Interviewer: Which surface of the target does this nanobody cover?

Designer: A patch of loops and neighbouring helices on the hydroxyacylglutathione hydrolase GloC from a Candidatus Acetothermia bacterium. All structures and binding effects here are computed, not measured, and may be mistaken.

Interviewer: The target sequence is: MVFQVLETPGHTPGSVTFKSGGMLFTGDTLFAGSCGRTDFPGGDWRAMLASLKRLYELPGEFKVYPGHEWTTTLGDERRTNCFMRQALDEA

The starting nanobody is: EVQLQASGGGLVQAGGSLRLSCAASRSISSMRKNGWYRQAPGKQRELVASIMKSGKTYYPDSVKGRFAISRDNAENTVYLQMNSLKPEDTAVYYCNTIDGSMRRFWGQGTQVTVSS

Structure prediction before any mutation:
Amino acid sequence: MVFQVLETPGHTPGSVTFKSGGMLFTGDTLFAGSCGRTDFPGGDWRAMLASLKRLYELPGEFKVYPGHEWTTTLGDERRTNCFMRQALDEA
Amino acid sequence: EVQLQASGGGLVQAGGSLRLSCAASRSISSMRKNGWYRQAPGKQRELVASIMKSGKTYYPDSVKGRFAISRDNAENTVYLQMNSLKPEDTAVYYCNTIDGSMRRFWGQGTQVTVSS
């Protein structure tokens, strides 16, 4: 199995998302209905918004496996994740 | 720490309406998001409505046009108005809040049962 590494900083400067086939492993960047904290040292809310926009813009549908809580799909999050939608407006 | 108390569930006939309430122990006006989720037996928890600090709302297609989220900042209460209920809306409904540090807090569930 081959993973593509996407830089998705925000929670930390080095945060990444792994992409393989129809799967995204989003760590502490994207959660079902939420996103990662940026208030620890090295966190950056503007970087988080840019990273969420990058994920929004990926072509196609993906099963999303966050670092915490339950799985989701990128299609569902594009439609209803308020932080992802905020990223489109502000990033 | 934020404590959330969901109420207003019950048994209702298909086509009916219910209004759920979520009372918070602290001010909700500063929260980044307040939302309602539901979980039916054997299914994963899913979003049914969210409202941002700005007042902007989001709904999945399965409930759009039938459900409406609102809040009363003075009463620290978030509401979910559910209209045109269908048997597939049967679930335990949970409210949640996300604070300024992105911490997520959950209330206890309230059962909604829609009979055919």

Numbering runs sequentially along each chain, without an antibody scheme. The first candidate changes the binder's Arg104 to Ile, in CDR3. Does it bind more strongly or more poorly?

Designer: Far more poorly, by prediction. Arg104 forms a salt bridge with the target's Glu69 and a hydrogen bond to its Ala32 backbone. Isoleucine can make neither, which suggests this site wants a polar side chain, though the candidate has no reliable pose to inspect.

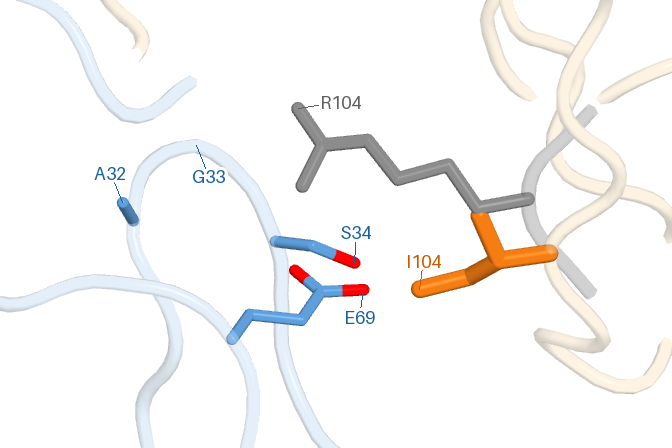
Arg104 to Ile, with the old side chain gray, the new one orange, and target residues Ala32, Gly33, Ser34 and Glu69 blue. In every panel, a dashed line is a polar contact in that particular model; the discussion ignores those that don't recur across predictions.

Interviewer: Is Arg32 to Asp with Tyr58 to His likely to gain or lose affinity?

Designer: Likely to lose a great deal. In the working design, Arg32 of CDR1 rests on the target's Phe83, and Tyr58 of CDR2 lies against its Cys82 and Arg85. No dependable complex emerges, and either replacement could be responsible.

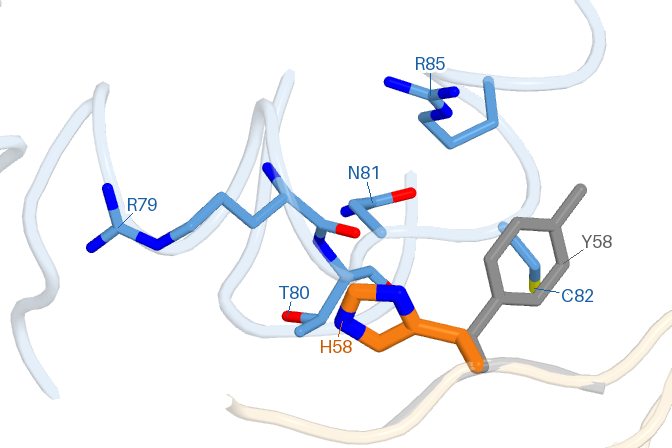
Tyr58 to His, overlaid on the earlier pose near target Cys82 and Arg85.

Interviewer: With Arg32 to Leu and Arg103 to Phe, does the binder hold on any differently?

Designer: Yes, its predicted hold weakens. Two charged side chains turn hydrophobic, one on target Phe83 and one in CDR3 that only grazes target Arg37. The new placement is uncertain, so contacts cannot explain the loss.

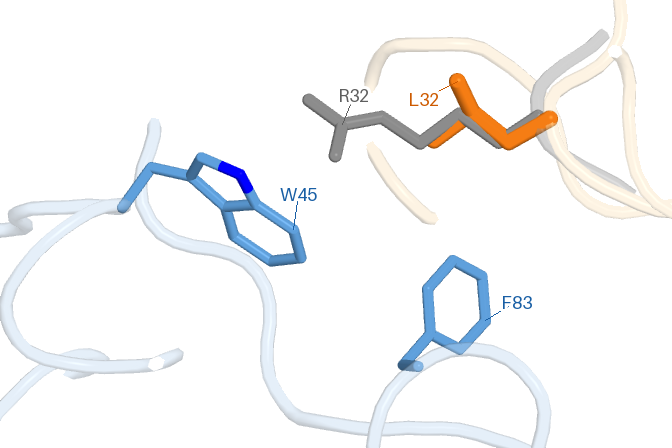
Arg32 to Leu beside target Trp45 and Phe83.

Interviewer: Does Tyr58 to Ser with Arg103 to Pro tend to improve or spoil binding?

Designer: It is predicted to spoil it badly. Serine lacks the ring that meets target Cys82 and Arg85, and proline may distort CDR3. Without a trustworthy pose, both explanations remain inferences.

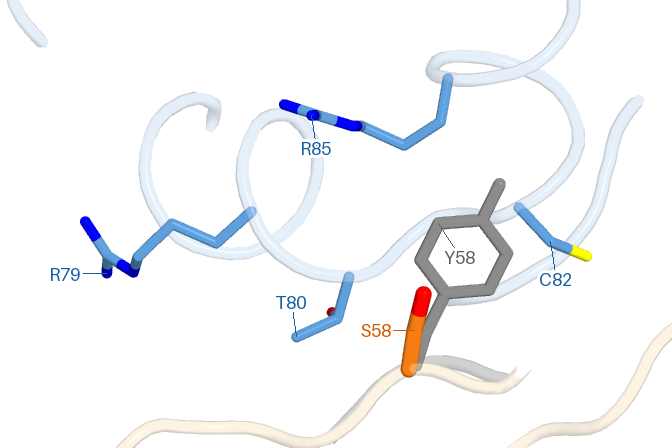
Tyr58 to Ser, overlaid on the earlier pose near target Cys82 and Arg85.

Interviewer: Briefly, Ser50 to Thr and binding?

Designer: No appreciable predicted effect. Ser50 in CDR2 just brushes target Thr80 and Cys82. Threonine, one methyl larger, settles against that cysteine, apparently to little benefit, and is not kept.

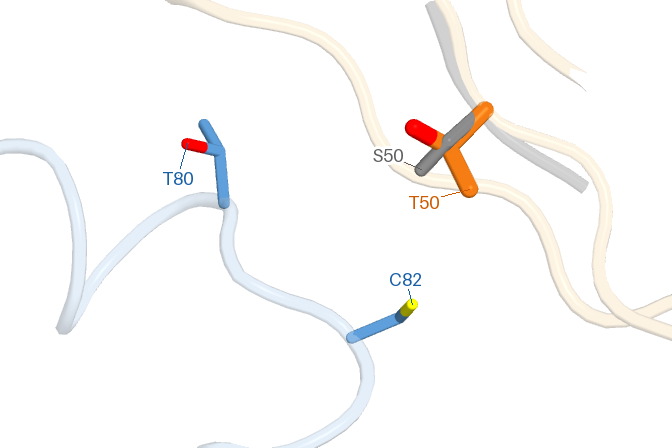
Ser50 to Thr beside target Thr80 and Cys82.

Interviewer: Is Tyr58 to Lys good or bad news for binding?

Designer: Bad news: predicted binding suffers greatly, leaving no credible pose. The tyrosine lies against target Cys82 and Arg85, so lysine removes a packing surface and probably brings positive charge close to that arginine.

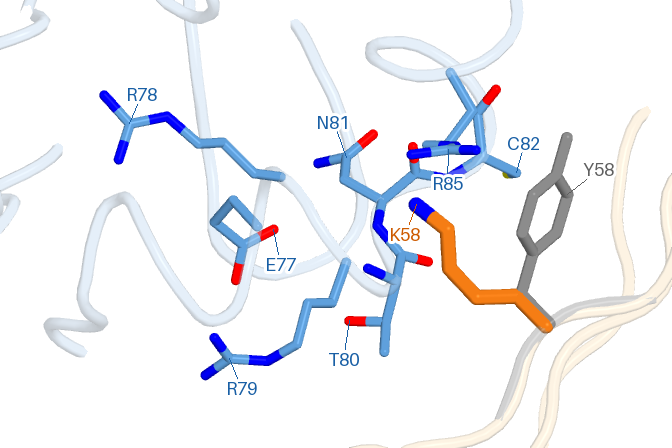
Tyr58 to Lys, overlaid on the earlier pose near target Arg79, Cys82 and Arg85.

Interviewer: Does Tyr58 to Phe bind more strongly or more poorly than the working design?

Designer: Predicted binding is comparable. The ring still covers target Cys82 and Arg85, so the hydroxyl seems dispensable here. Binder Lys56 loses its salt bridge to target Asp89 without evident cost. The working design stays as it is.

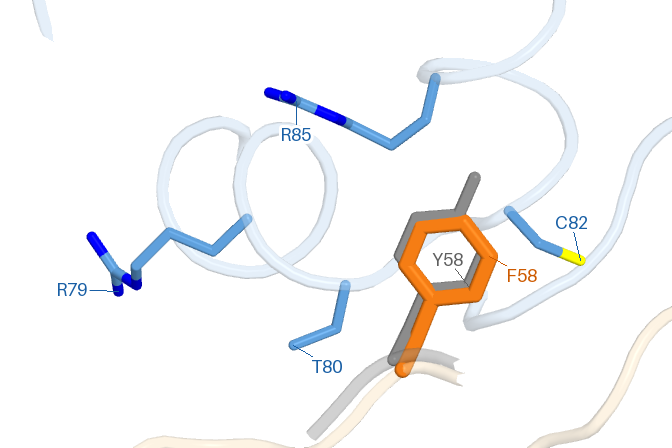
Tyr58 to Phe beside target Cys82 and Arg85.

Interviewer: Assess Arg32 to Pro with Tyr58 to Asn: gain or loss?

Designer: A large loss of affinity is expected. The pair removes side chains that lie on target Phe83, Cys82 and Arg85, and proline may also bend CDR1. The modelled complex is too uncertain to show what replaces those contacts.

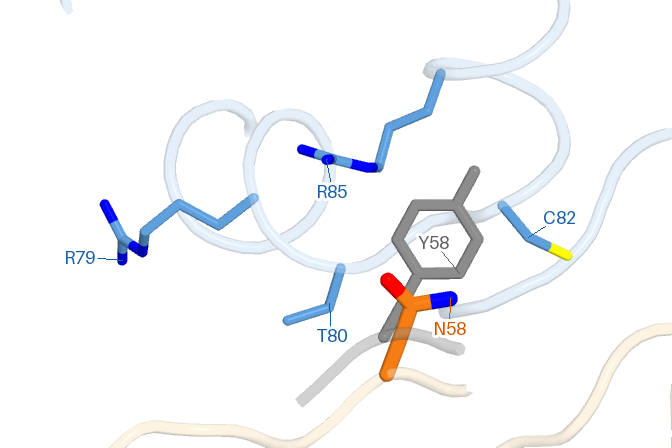
Tyr58 to Asn near target Thr80, Cys82 and Arg85.

Interviewer: If we change Arg104 to Glu, does the hold differ?

Designer: Not really, in the prediction, so it is not adopted. The bonds to target Ala32 and Glu69 go, and like charges now sit close together, but glutamate finds a hydrogen bond to target Ser34. Binder Leu47 also leaves target Thr80. Set beside isoleucine, this suggests that hydrogen bonding matters more here than positive charge.

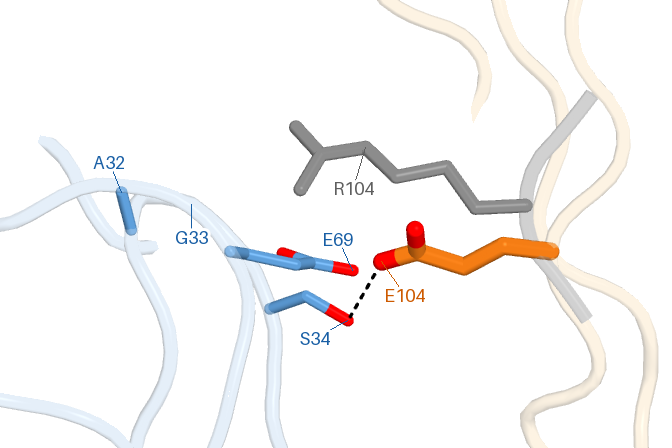
Arg104 to Glu among target Ala32, Ser34 and Glu69.

Interviewer: Does Lys33 to Tyr with Ser101 to Tyr improve or spoil binding?

Designer: It seems to do neither, as modelled. In CDR1, Tyr33 keeps lysine's contact with target Cys82 and Phe83 but drops its hydrogen bond to the Gly33 backbone. In CDR3, Tyr101 gives up hydrogen bonds to target Arg37 and Asp39 and simply leans on the aspartate. Binder Trp106 gains a hydrogen bond to target Glu69, while binder Leu47 leaves target Thr80. These changes may cancel, and neither replacement is kept.

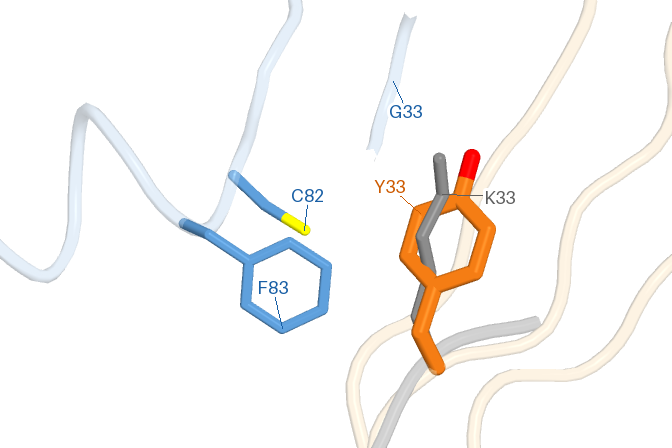
Lys33 to Tyr beside target Gly33, Cys82 and Phe83.

Interviewer: In short, Arg32 to Met with Tyr58 to Gly?

Designer: It severely impairs predicted binding, and no convincing pose remains. Glycine leaves nothing to cover target Cys82 and Arg85 and may loosen the backbone, but the replacement beside target Phe83 could also contribute.

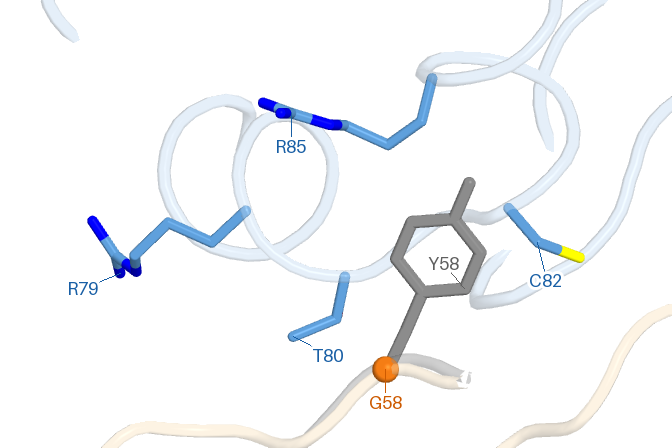
Tyr58 to Gly, overlaid on the earlier pose near target Cys82 and Arg85.

Interviewer: Is Lys33 to Asn with Arg104 to Gln good or bad news?

Designer: Good news: predicted binding rises, and this becomes the working design. Asn33 keeps contact with target Cys82 but lets go of Gly33 and Phe83. Gln104 makes a hydrogen bond to target Glu69 in place of the salt bridge and the Ala32 bond. The contacts alone do not explain the gain. Neutral amides may be easier to bury than charges, but neither replacement can take the credit alone.

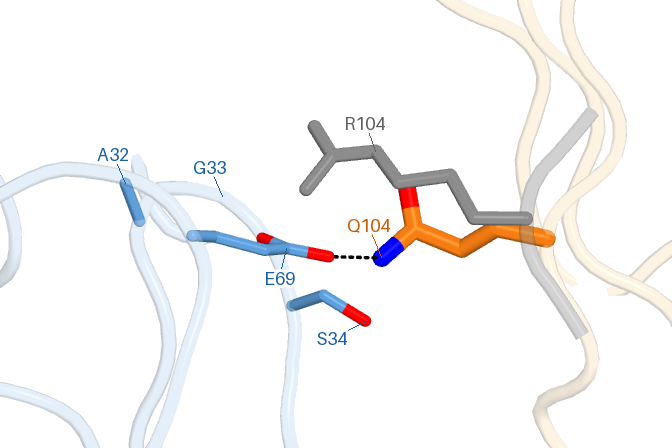
Arg104 to Gln among target Ala32, Ser34 and Glu69.

Interviewer: Against that new working design, does Arg103 to Leu bind more strongly or more poorly?

Designer: Comparably, by prediction, so arginine stays. Leucine ends a like-charge contact with target Arg37 and only skims target Glu69. The pose shifts, bringing binder Asn33 and Met52 onto target Phe83, while framework residues Tyr37 and Gln44 part from target Trp70 and Thr71. It looks like an even trade.

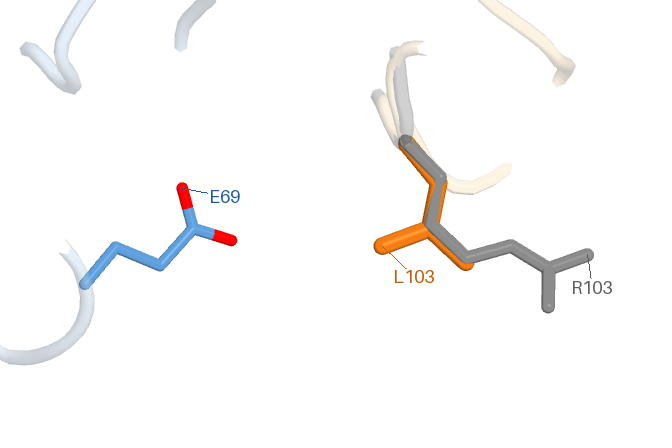
Arg103 to Leu near target Glu69, with the old binder overlaid on the new pose.

Interviewer: Is Met52 to Phe likely to gain or lose affinity?

Designer: A gain is predicted, and it is carried forward. Met52 in CDR2 touches target Cys82 and Gln86. Phenylalanine also reaches target Phe83, plausibly because a rigid aromatic ring suits that patch. The binder shifts too: its Gln44 hydrogen-bonds to target Asp76 and Arg79, and its Lys56 pairs with target Glu90. Some contacts go, including binder Arg32 on target Phe83 and binder Tyr37 on target Trp70, so the benefit may reflect the whole rearrangement.

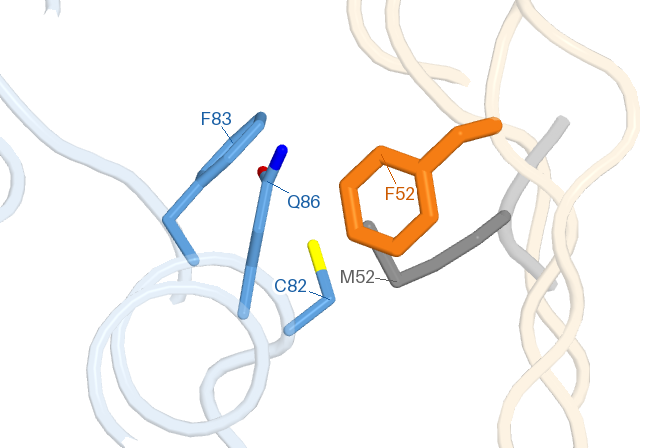
Met52 to Phe beside target Cys82, Phe83 and Gln86.

Interviewer: If we swap in Met102 to Phe and Gln104 to Glu, does the hold change?

Designer: Yes, it is expected to weaken sharply. Met102 in CDR3 nestles among target Cys35, Arg37 and Phe83, while Gln104 now bonds to the target's Ala32 backbone and lies along Gly33 and Ser34. A ring may fit poorly there, or the charge may be costly in this pose. There is no reliable structure to settle it.

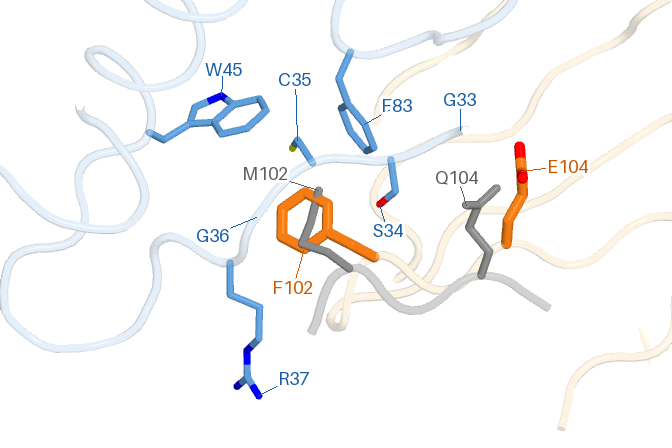
Met102 to Phe and Gln104 to Glu near target Ser34, Cys35, Arg37 and Phe83.

Interviewer: Does Ile98 to Tyr tend to improve or spoil binding?

Designer: It tends to spoil it, in the prediction. Ile98 in CDR3 sits on target Phe83. Tyrosine keeps that contact, reaches target Ser34 and Cys82, and bonds to the Gly33 backbone. Despite other gains, binder Gln44 loses its bonds to target Asp76 and Arg79, and binder Leu47 leaves target Thr80. The extra bulk may lever the framework away.

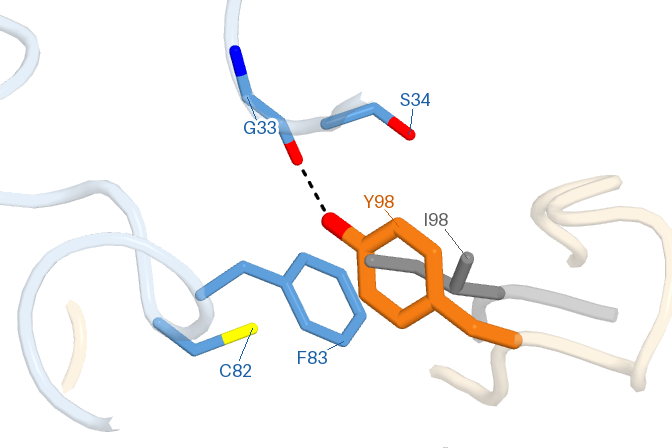
Ile98 to Tyr among target Gly33, Ser34, Cys82 and Phe83.

Interviewer: Briefly, Arg32 to Met with Met102 to Leu?

Designer: It greatly impairs computed binding. Met32 rests on target Phe83, which arginine now hardly reaches, and Leu102 keeps methionine's contacts with target Ser34, Cys35, Arg37 and Phe83. Binder Ser101 loses a hydrogen bond to target Arg37, but that scarcely explains so large a drop.

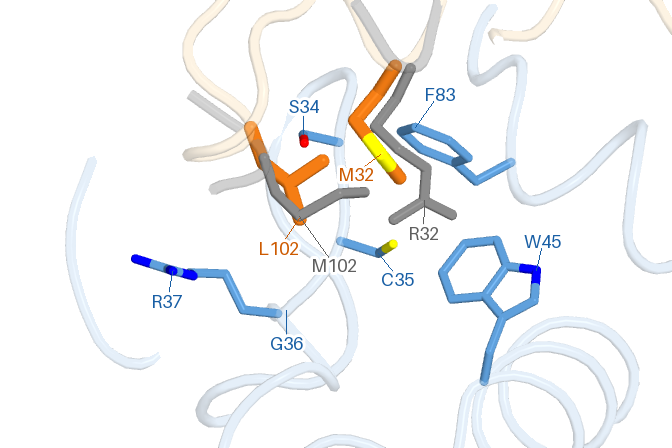
Met102 to Leu and Arg32 to Met near target Cys35, Arg37, Trp45 and Phe83.

Interviewer: And Asn33 to Thr, good or bad news?

Designer: Bad news: predicted binding falls steeply. Threonine keeps the contact with target Cys82 and adds Phe83, and binder Tyr37 gains a hydrogen bond to the target's Thr80 backbone. These contacts do not account for the loss, and asparagine stays.

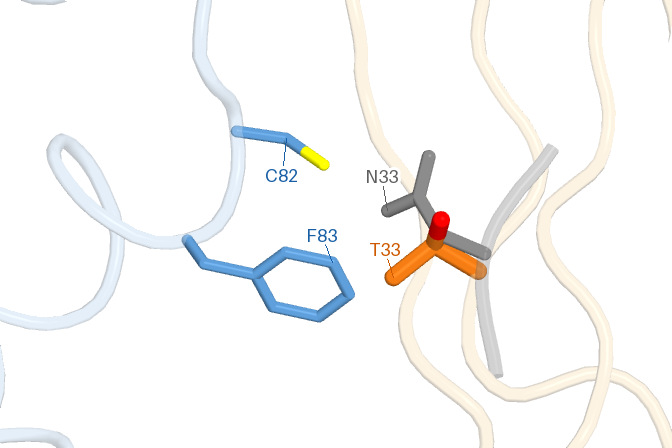
Asn33 to Thr beside target Cys82 and Phe83.

Interviewer: Does Tyr58 to Asp bind more strongly or more poorly than the working design?

Designer: Far more strongly, by prediction, and it is kept. In the shifted pose, tyrosine lies against target Gln86 and Asp89 and hydrogen-bonds to Glu90. Aspartate instead forms a salt bridge with target Arg85. Binder Leu47 also meets that arginine, binder Lys56 pairs with target Asp89, and binder Arg32 returns to target Phe83, although binder Ser101 loses its bond to target Arg37. Charge complementarity probably explains the gain, since none of the earlier replacements here is acidic. Those belong to the starting design, however, so aspartate's benefit may depend on the intervening changes.

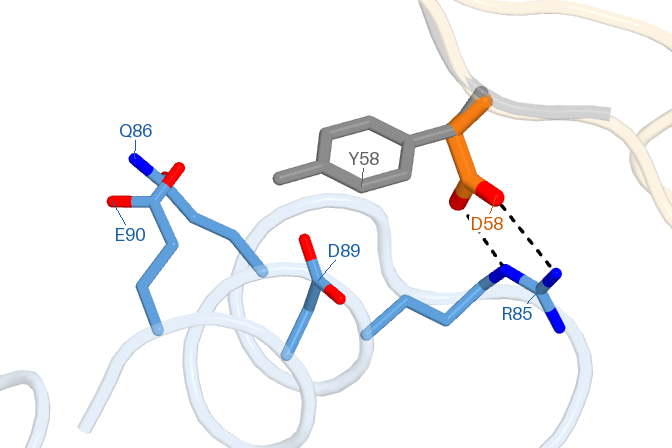
Tyr58 to Asp beside target Arg85, Gln86, Asp89 and Glu90.

Interviewer: Which design is best overall?

Designer: That one, carrying Lys33 to Asn, Met52 to Phe, Tyr58 to Asp and Arg104 to Gln. It is predicted to bind far better than the start, with a confidently modelled interface.

Its sequence is: EVQLQASGGGLVQAGGSLRLSCAASRSISSMRNNGWYRQAPGKQRELVASIFKSGKTDYPDSVKGRFAISRDNAENTVYLQMNSLKPEDTAVYYCNTIDGSMRQFWGQGTQVTVSS

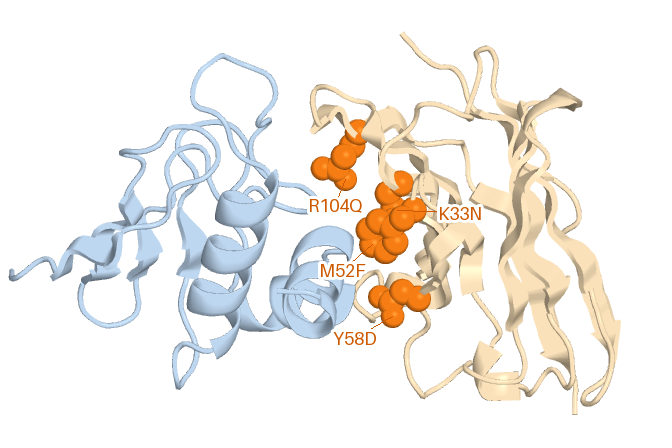
The final complex, with the target pale blue, the binder pale orange and the changed side chains as orange spheres.

Interviewer: What does this target want from a binder?

Designer: The predictions favor a hydrophobic centre around the target's Cys82 and Phe83. The binder supplies aromatic Phe52, compact Ile98 and flexible Met102, flanked by Arg32 and the small amide Asn33. Toward the edge they favor matched charges, with binder Asp58 facing target Arg85 and binder Lys56 facing target Asp89 and Glu90. Polar side chains complete the interface, Gln104 bonding to the target's Ala32 backbone and Gln44 to its Arg79.

On the binder, they disfavor isoleucine at 104, lysine at 58, tyrosine at 98 and threonine at 33. Every candidate replacing Arg32 or Met102 also fares worse, though always alongside another replacement. Added contacts alone are a poor guide, so each replacement needs judging against the whole interface in its current pose.